The target is a BolA-like protein. Its binding site combines an exposed beta strand with the neighboring helices and a short connecting loop.

Target sequence: MSLKAKLEEALTKALKPTFLELIDQSGGCGPSFVIKIVSKQFTNVKLLERHRMVNSAIAEHMPLIHSVSMKCKTPEEFHTETQNM

Starting binder, a 78-residue minibinder: DEEEEDDDDRLTLHNYGNKLIVKFYGGGDQFAFTVDLDTLTLRAQGSSPEKREEYKEVVREMLEEFRRQRRRRRRRRR

Predicted complex (target, then binder):
């Protein structure tokens, strides 16, 4: 199973996202990912704790990752964003 | 009516082997932590000293967990 697939599985099991986008930006520097995750579990949760939750979910894979970027939104925040399209 | 540009908060992490660089962007704030994995030292730079102090604890937890996972991989003997 690829590192990308392992990250997706870990995030899905831990946070049960309604939307998960994991973009592989890996180049010559090693595994690199951009994560956009939307979960009800972030509702009424401060951003600091949202970041903690995501990092905890993928912690076991972090030694293999060169870089990761994450955005953590509630379904309501995500819905408002998409309606501006 | 449009959402403000760059008002999405994000956290980035870069792994340089013995160092991690953790950056936070959001709401006009930009700050970063340089984490030395050998000495467990943490240096902070950037805006918003109060937010940096709150995030310092989270980054320290990330550091400890990162080291635990790296140690676990060594014990698996490949």
């Amino acid at each position: 199973m690829s590192l990308k697939a392992k990250l997706e599985e870990a995030l899905t099991k831990a946070l049960k996202p309604t939307f998960l986008e994991l973009i592989d930006q890996s180049g010559g520097c090693g595994p690199s990912f951009v994560i956009k995750i939307v979960s009800k579990q972030f509702t009424n949760v401060k951003l600091l704790e949202r970041h903690r939750m995501v990092n905890s979910a993928i912690a076991e894979h972090m030694p293999l990752i060169h870089s990761v970027s994450m955005k953590c939104k509630t379904p309501e925040e995500f819905h408002t964003e998409t309606q501006n399209m | 009516d449009e959402e403000e540009e760059d008002d999405d908060d994000r956290l980035t992490l870069h792994n340089y082997g013995n160092k991690l660089i953790v950056k936070f962007y959001g709401g006009g704030d930009q700050f970063a932590f340089t984490v030395d994995l050998d000495t467990l030292t943490l240096r902070a730079q950037g805006s918003s000293p109060e937010k940096r102090e709150e995030y310092k604890e989270v980054v320290r937890e990330m550091l400890e967990e990162f080291r635990r996972q790296r140690r676990r991989r060594r014990r698996r003997r490949r």

All structures and binding effects here are computed predictions, and none was measured in a lab.

The binder's first strand pairs with the target's strand around S67 to K71, while its helix lies across target residues from L48 to L64. Every mutation is in the binder, and each trial is compared with the reference, the best design up to that point.

Trial 1 is D8N+Y55I, which is predicted to impair binding severely. In the binder's loop, D8 forms salt bridges with target K71 and K73, whereas neutral N8 makes no lasting contact. On the helix, I55 still touches target L48, as the tyrosine does. Losing the charge pairing is a plausible cost, but so is losing the aromatic ring.

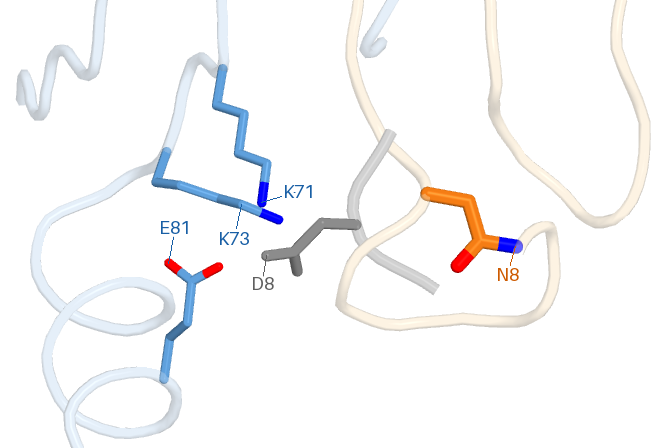
D8N near target K71, K73 and E81, with the old side chain in gray, the new one in orange and target residues in blue. Only one of the repeated predictions is pictured each time, with dashes for its possible hydrogen bonds; the text follows the consensus of the predictions, so the two can differ.

If L11H+M62F is made in trial 2, the binder is expected to bind far worse. On the strand, H11 keeps leucine's contacts with target H51 and M70 and adds hydrogen bonds to target H51 and N55. The binder's F62 keeps target N55 and also reaches the target's own M62. Extra contacts evidently guarantee nothing: burying a polar histidine may be costly, or the rigid phenyl ring may fit poorly.

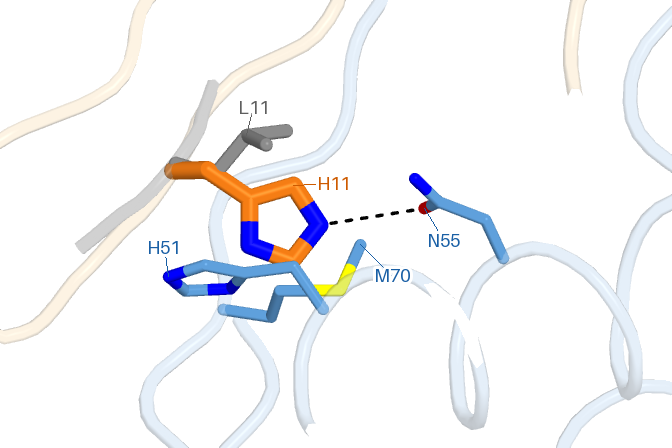
L11H with target H51, N55 and M70.

In trial 3, the modelled interaction with the F24L+F66L variant suffers badly. On the second strand, L24 trades a glancing contact with target H51 for one with target L48. On the helix, F66 covers target M62 and P63, but L66 reaches only the methionine. Binder R73 also loses its hydrogen bond to the target's E60 backbone. Leucine may be too small at 66, though its effect isn't isolated.

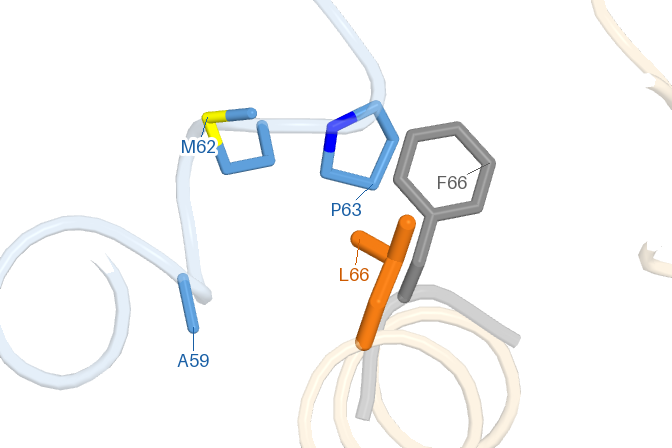
F66L with target A59, M62 and P63.

Trial 4, E61G+R73K, makes the binder a worse predicted partner. Glycine removes the salt bridge from binder E61 to target R52 and tends to destabilize helices. Unlike arginine, K73 misses the target's E60 backbone and only grazes target P63 and L64. A new contact between binder E54 and target L48 apparently doesn't compensate.

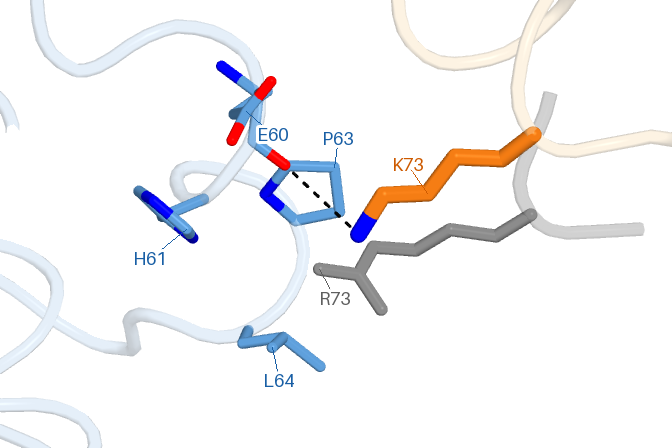
R73K with target E60, H61, P63 and L64.

Trial 5 tries M62Y+Q69H, and binding drops, per the model. Binder Y62 rests against target N55 as methionine does. H69 keeps target E60 and P63 but loses A59, and binder R73 lets go of target L64 and the E60 backbone. Either ring could be disturbing how the helix sits.

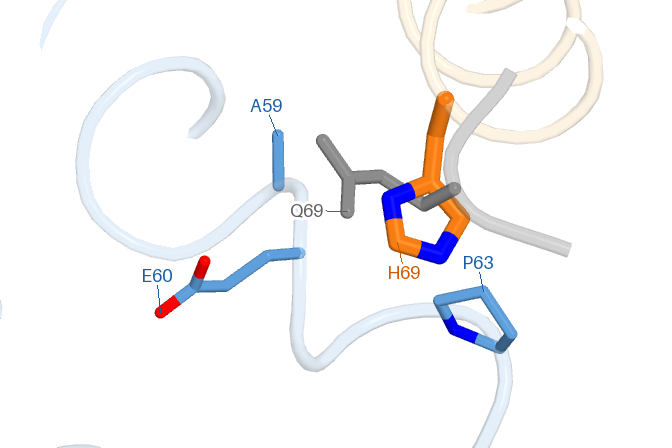
Q69H with target A59, E60 and P63.

With E3K in trial 6, the binder appears to bind about as tightly in the prediction. Neither side chain at this position in the N-terminal loop engages the target consistently, which probably explains why reversing the charge matters so little.

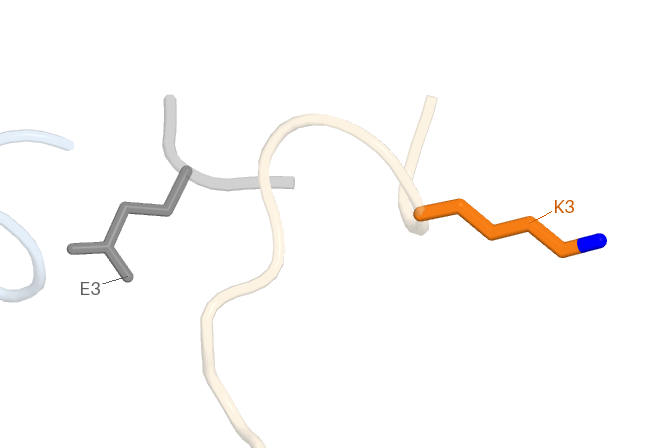
E3K, with the old binder laid onto the new pose and no target residue close enough to draw.

Trial 7 brings T12F+Q69K, which sharply impairs computed binding. F12 still touches target S69, and binder K69 retains glutamine's contacts with target A59, E60 and P63. The only loss is binder R73's hydrogen bond to the target's E60 backbone, so the contacts say little about why the drop is so large.

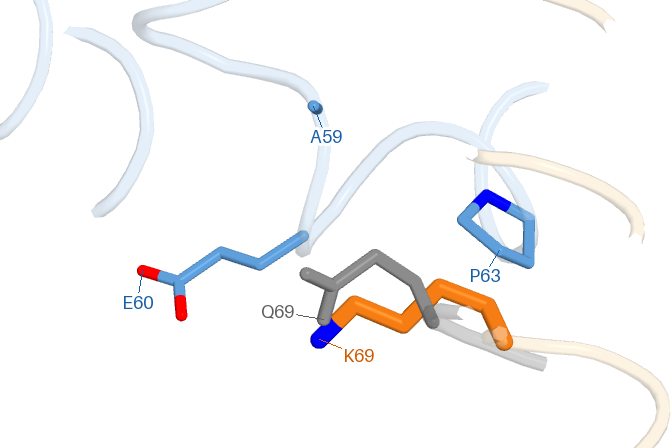
Q69K with target A59, E60 and P63.

Make D8E+H14L in trial 8, and the binder should bind about equally well, by the model. E8 keeps the salt bridge to target K71 but not K73. L14 lies against target S67 just as histidine does, and binder T12 gains a hydrogen bond to target S69. The reference remains the starting design.

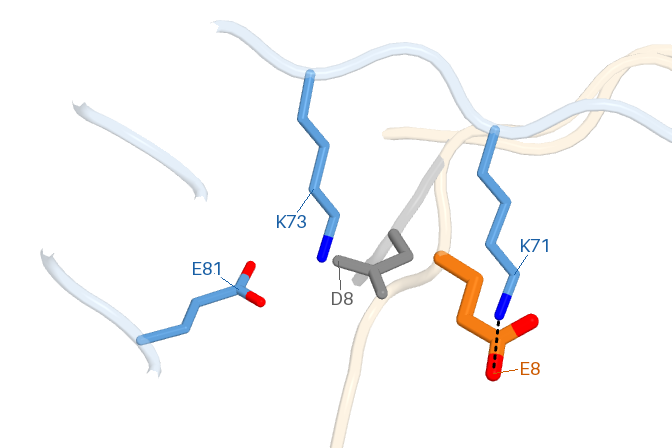
D8E with target K71, K73 and E81.

For T12W in trial 9, the predicted interaction suffers. Tryptophan touches target S69, as threonine does, but binder H14 loses target S67 and binder Q69 loses target A59. This mutation stands alone, so it suggests that a bulky ring on the pairing strand unsettles the fit nearby and further away.

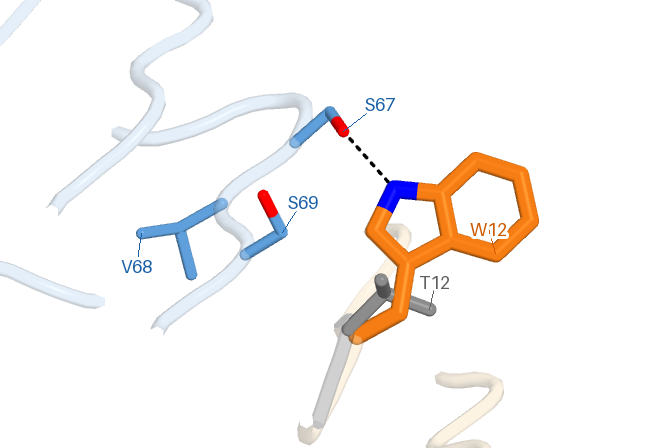
T12W with target S67, V68 and S69.

In trial 10, L11M+L13I makes the binder bind better in the model. Both strand positions keep their backbone hydrogen bonds, to target M70 and V68 respectively. M11 adds target N55 to its contacts with H51 and M70, while I13 adds side-chain contact with target V68 to that with target M62. Flexible methionine and strand-favoring isoleucine plausibly fill this seam more snugly, though neither can take the credit alone. This becomes the reference.

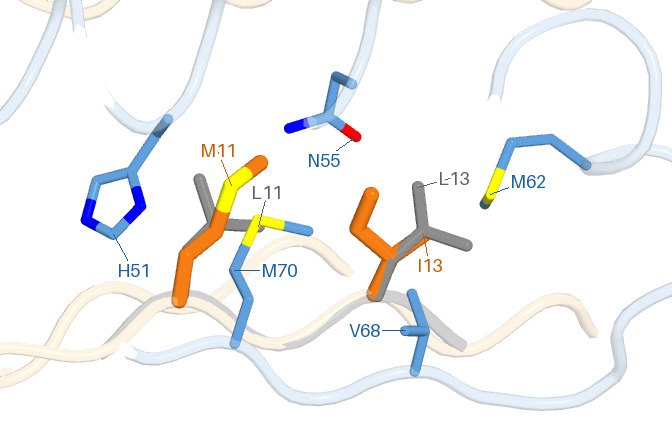
L11M+L13I with target H51, N55, M62, V68 and M70.

Trial 11 tests G26K, and modelled binding rises. Glycine on the second strand offers the target nothing, whereas lysine reaches target L47, presumably with the hydrocarbon part of its side chain. It may also steady the strand. The binder's loop contacts shift too: D7 gains a backbone hydrogen bond to target K71 while nearing the like-charged target E81, and D8 keeps only its K71 salt bridge. G26K is carried forward.

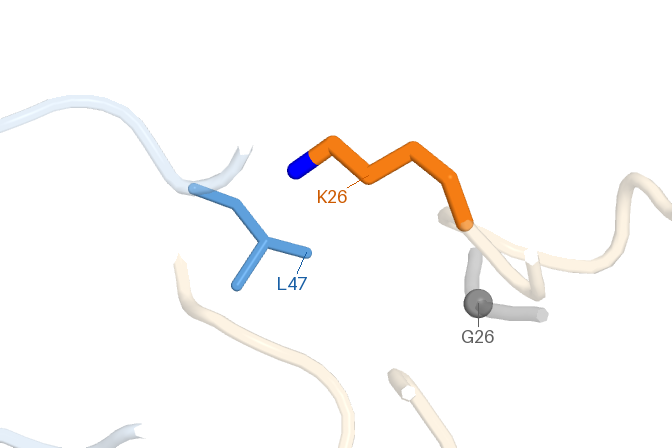
G26K with target L47.

With K51L+V58L in trial 12, the binder is predicted to bind more tightly. Binder position 51 has no persistent target contact either way. L58 meets target L48 and R52, like valine, and binder D7 loses its backbone bond to target K71. No new contact explains the gain, but leucine is larger and more helix-friendly than valine and may sit better here. Both mutations join the reference.

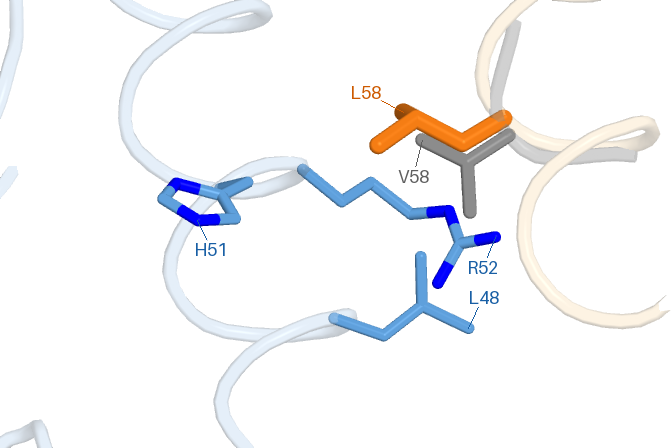
V58L with target L48, H51 and R52.

Trial 13 looks at D8E alone, which doesn't appreciably move predicted binding. The longer side chain lies against target K71 and bridges to both K71 and K73, where aspartate now pairs only with K71. It also approaches target E81, so repulsion may cancel the added attraction. The reference keeps D8.

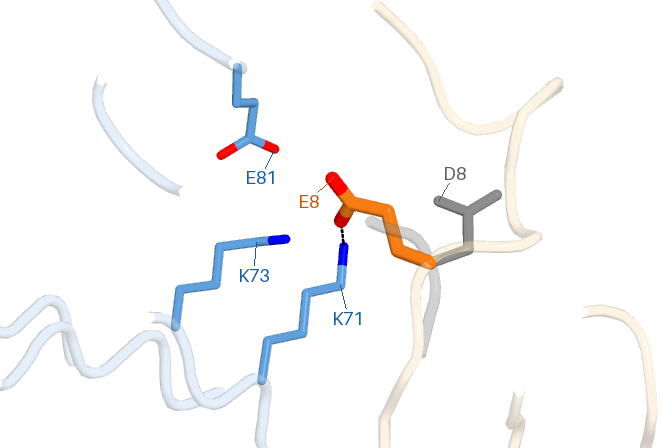
D8E with target K71, K73 and E81.

If D8E+R73L is made in trial 14, computed binding stays about the same. E8 behaves as in the previous trial. Binder L73 cannot hydrogen-bond to the target's E60 backbone, but it still covers target P63 and L64. Since D8E alone is neutral, that hydrogen bond looks dispensable, and the nonpolar contact may matter more.

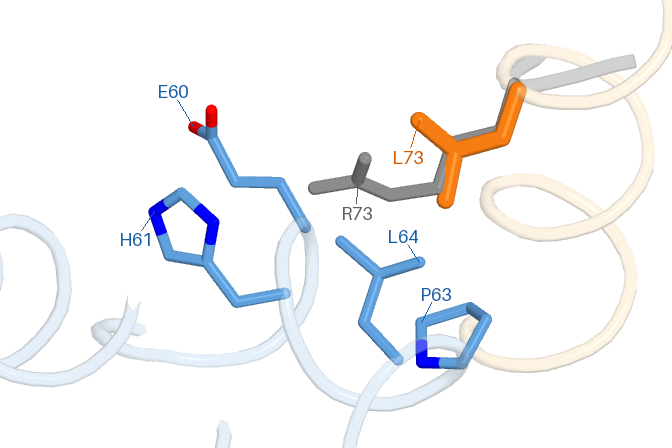
R73L with target E60, H61, P63 and L64.

In trial 15, the interaction with the R10I+Q69L variant is predicted to suffer greatly. On the strand, I10 still touches target K71, and on the helix, L69 keeps target A59, E60 and P63. Binder T12 switches from simple contact with target S69 to a hydrogen bond. None of this explains the drop, although both mutations put hydrophobic groups beside charged target residues.

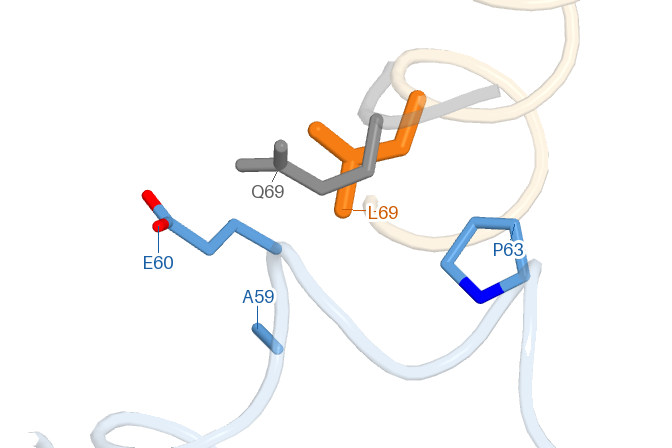
Q69L with target A59, E60 and P63.

Trial 16, Q69L+R70M, makes the binder bind worse by prediction. L69 again keeps glutamine's neighbors, binder M70 replaces arginine against target P63, and binder D8 loses its salt bridge to target K71. Q69L is shared with the previous trial, which makes it a suspect, but this pair alone can't settle that.

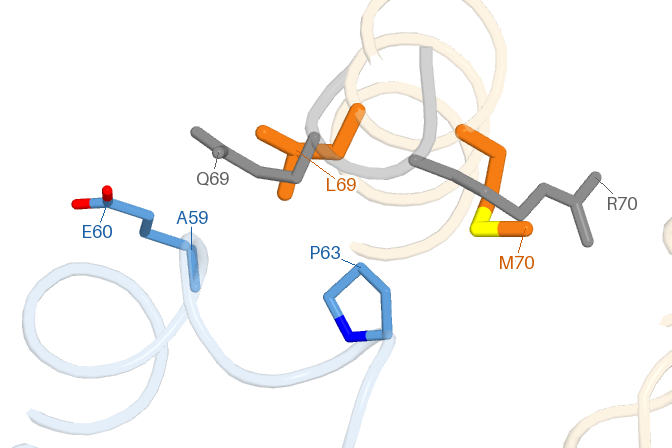
Q69L+R70M with target A59, E60 and P63.

Trial 17 tries D9M+T12I, and binding falls steeply, per the model. Loop residue 9 moves from target L47 to H51, while I12 stays on target S69. Binder F24 loses target H51 and binder K26 loses target L47. Hydrogen bonds appear from binder H14 to target S67, replacing their earlier contact, and from binder Y55 to target H51 and the L48 backbone. Methionine may be displacing useful neighbors, or position 12 may again resent losing threonine.

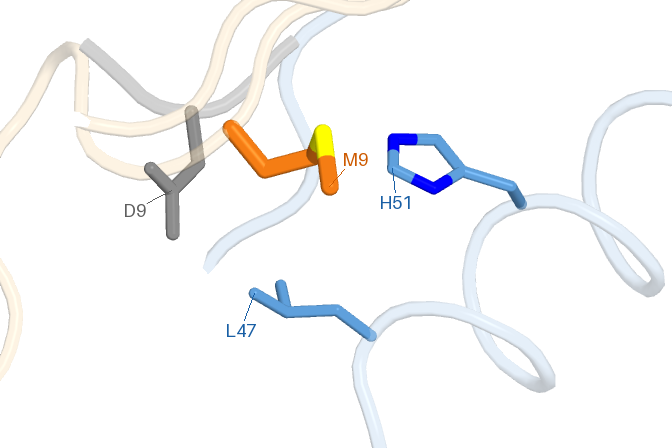
D9M with target L47 and H51.

With D8I+F66Y in trial 18, the binder appears to bind less tightly in the model. I8 gives up the salt bridge to target K71 and finds no replacement. Y66 still covers target M62 and P63, but brings a hydroxyl to a nonpolar patch. Either change could be responsible.

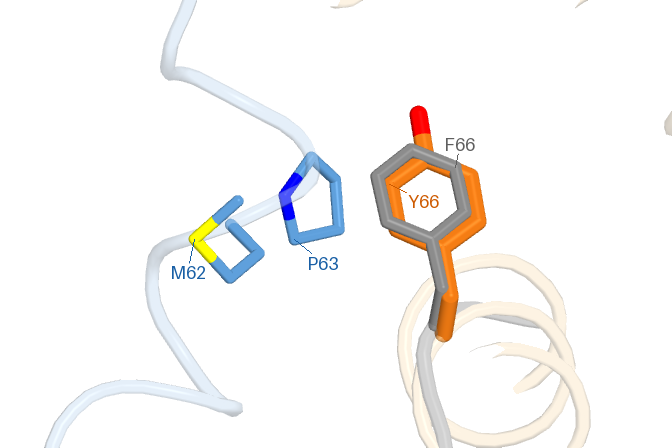
F66Y with target M62 and P63.

Trial 19 looks at R70M alone, which leaves predicted binding about where it is. Methionine touches target P63, as arginine does. Binder D6 and D7 gain backbone hydrogen bonds to target K73 and K71, while binder D8 loses its salt bridge and binder N15 its bond to the target's I65 backbone. The neutral result points to Q69L as the likely liability in trial 16, where the same salt bridge is lost.

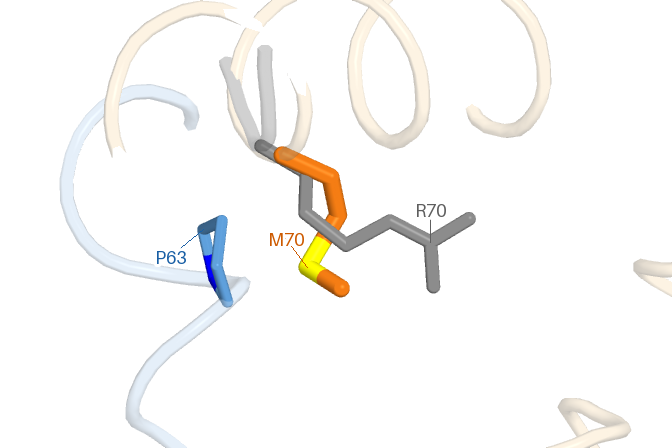
R70M with target P63.

The best design overall is the reference from trial 12, carrying L11M+L13I+G26K+K51L+V58L. It is predicted to bind far better than the starting design, and its interface is modelled with confidence.

Final binder: DEEEEDDDDRMTIHNYGNKLIVKFYKGGDQFAFTVDLDTLTLRAQGSSPELREEYKELVREMLEEFRRQRRRRRRRRR

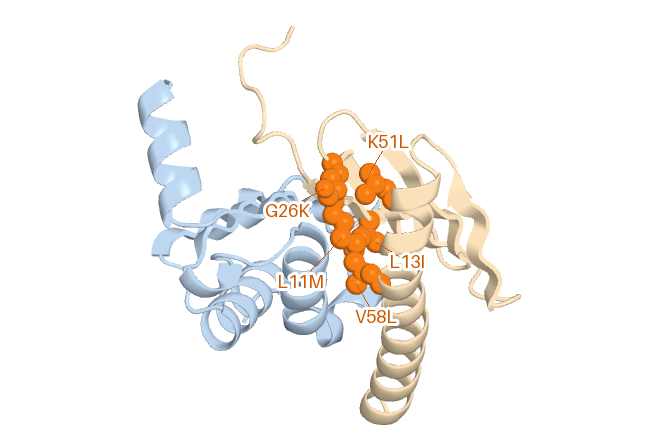
The whole final complex, with the target in pale blue, the binder in pale orange and side chains that differ from the start as orange spheres.

For this target, the predictions favor a strand that pairs with the backbone of target H66, V68 and M70, anchored by binder N15 and by nonpolar side chains at 11 and 13. Methionine and isoleucine work well together there, and threonine is the safest choice between them. They also favor a side chain at binder 26 long enough to reach target L47, and leucine at 58 against target L48 and R52, tested only alongside K51L.

Along the binder's helix, the predictions support keeping Y55 on target L48, E61 paired with target R52, M62 on target N55 and F66 over target M62 and P63, although that evidence comes from paired mutations. Polar, neutral Q69 looks important, since every variant replacing it fares worse. Binder positions 70 and 73 tolerate methionine and leucine, respectively, which preserve the contacts around target P63. Either acid serves at binder 8 near target K71, though the salt bridge itself seems expendable in some settings.

The modelled results argue against bulky rings at binder 12 and, less certainly, histidine at 11, aromatics at 62, methionine at 9 and glycine in the helix. They give no reason to chase extra hydrogen bonds or salt bridges at the expense of well-fitted nonpolar contact.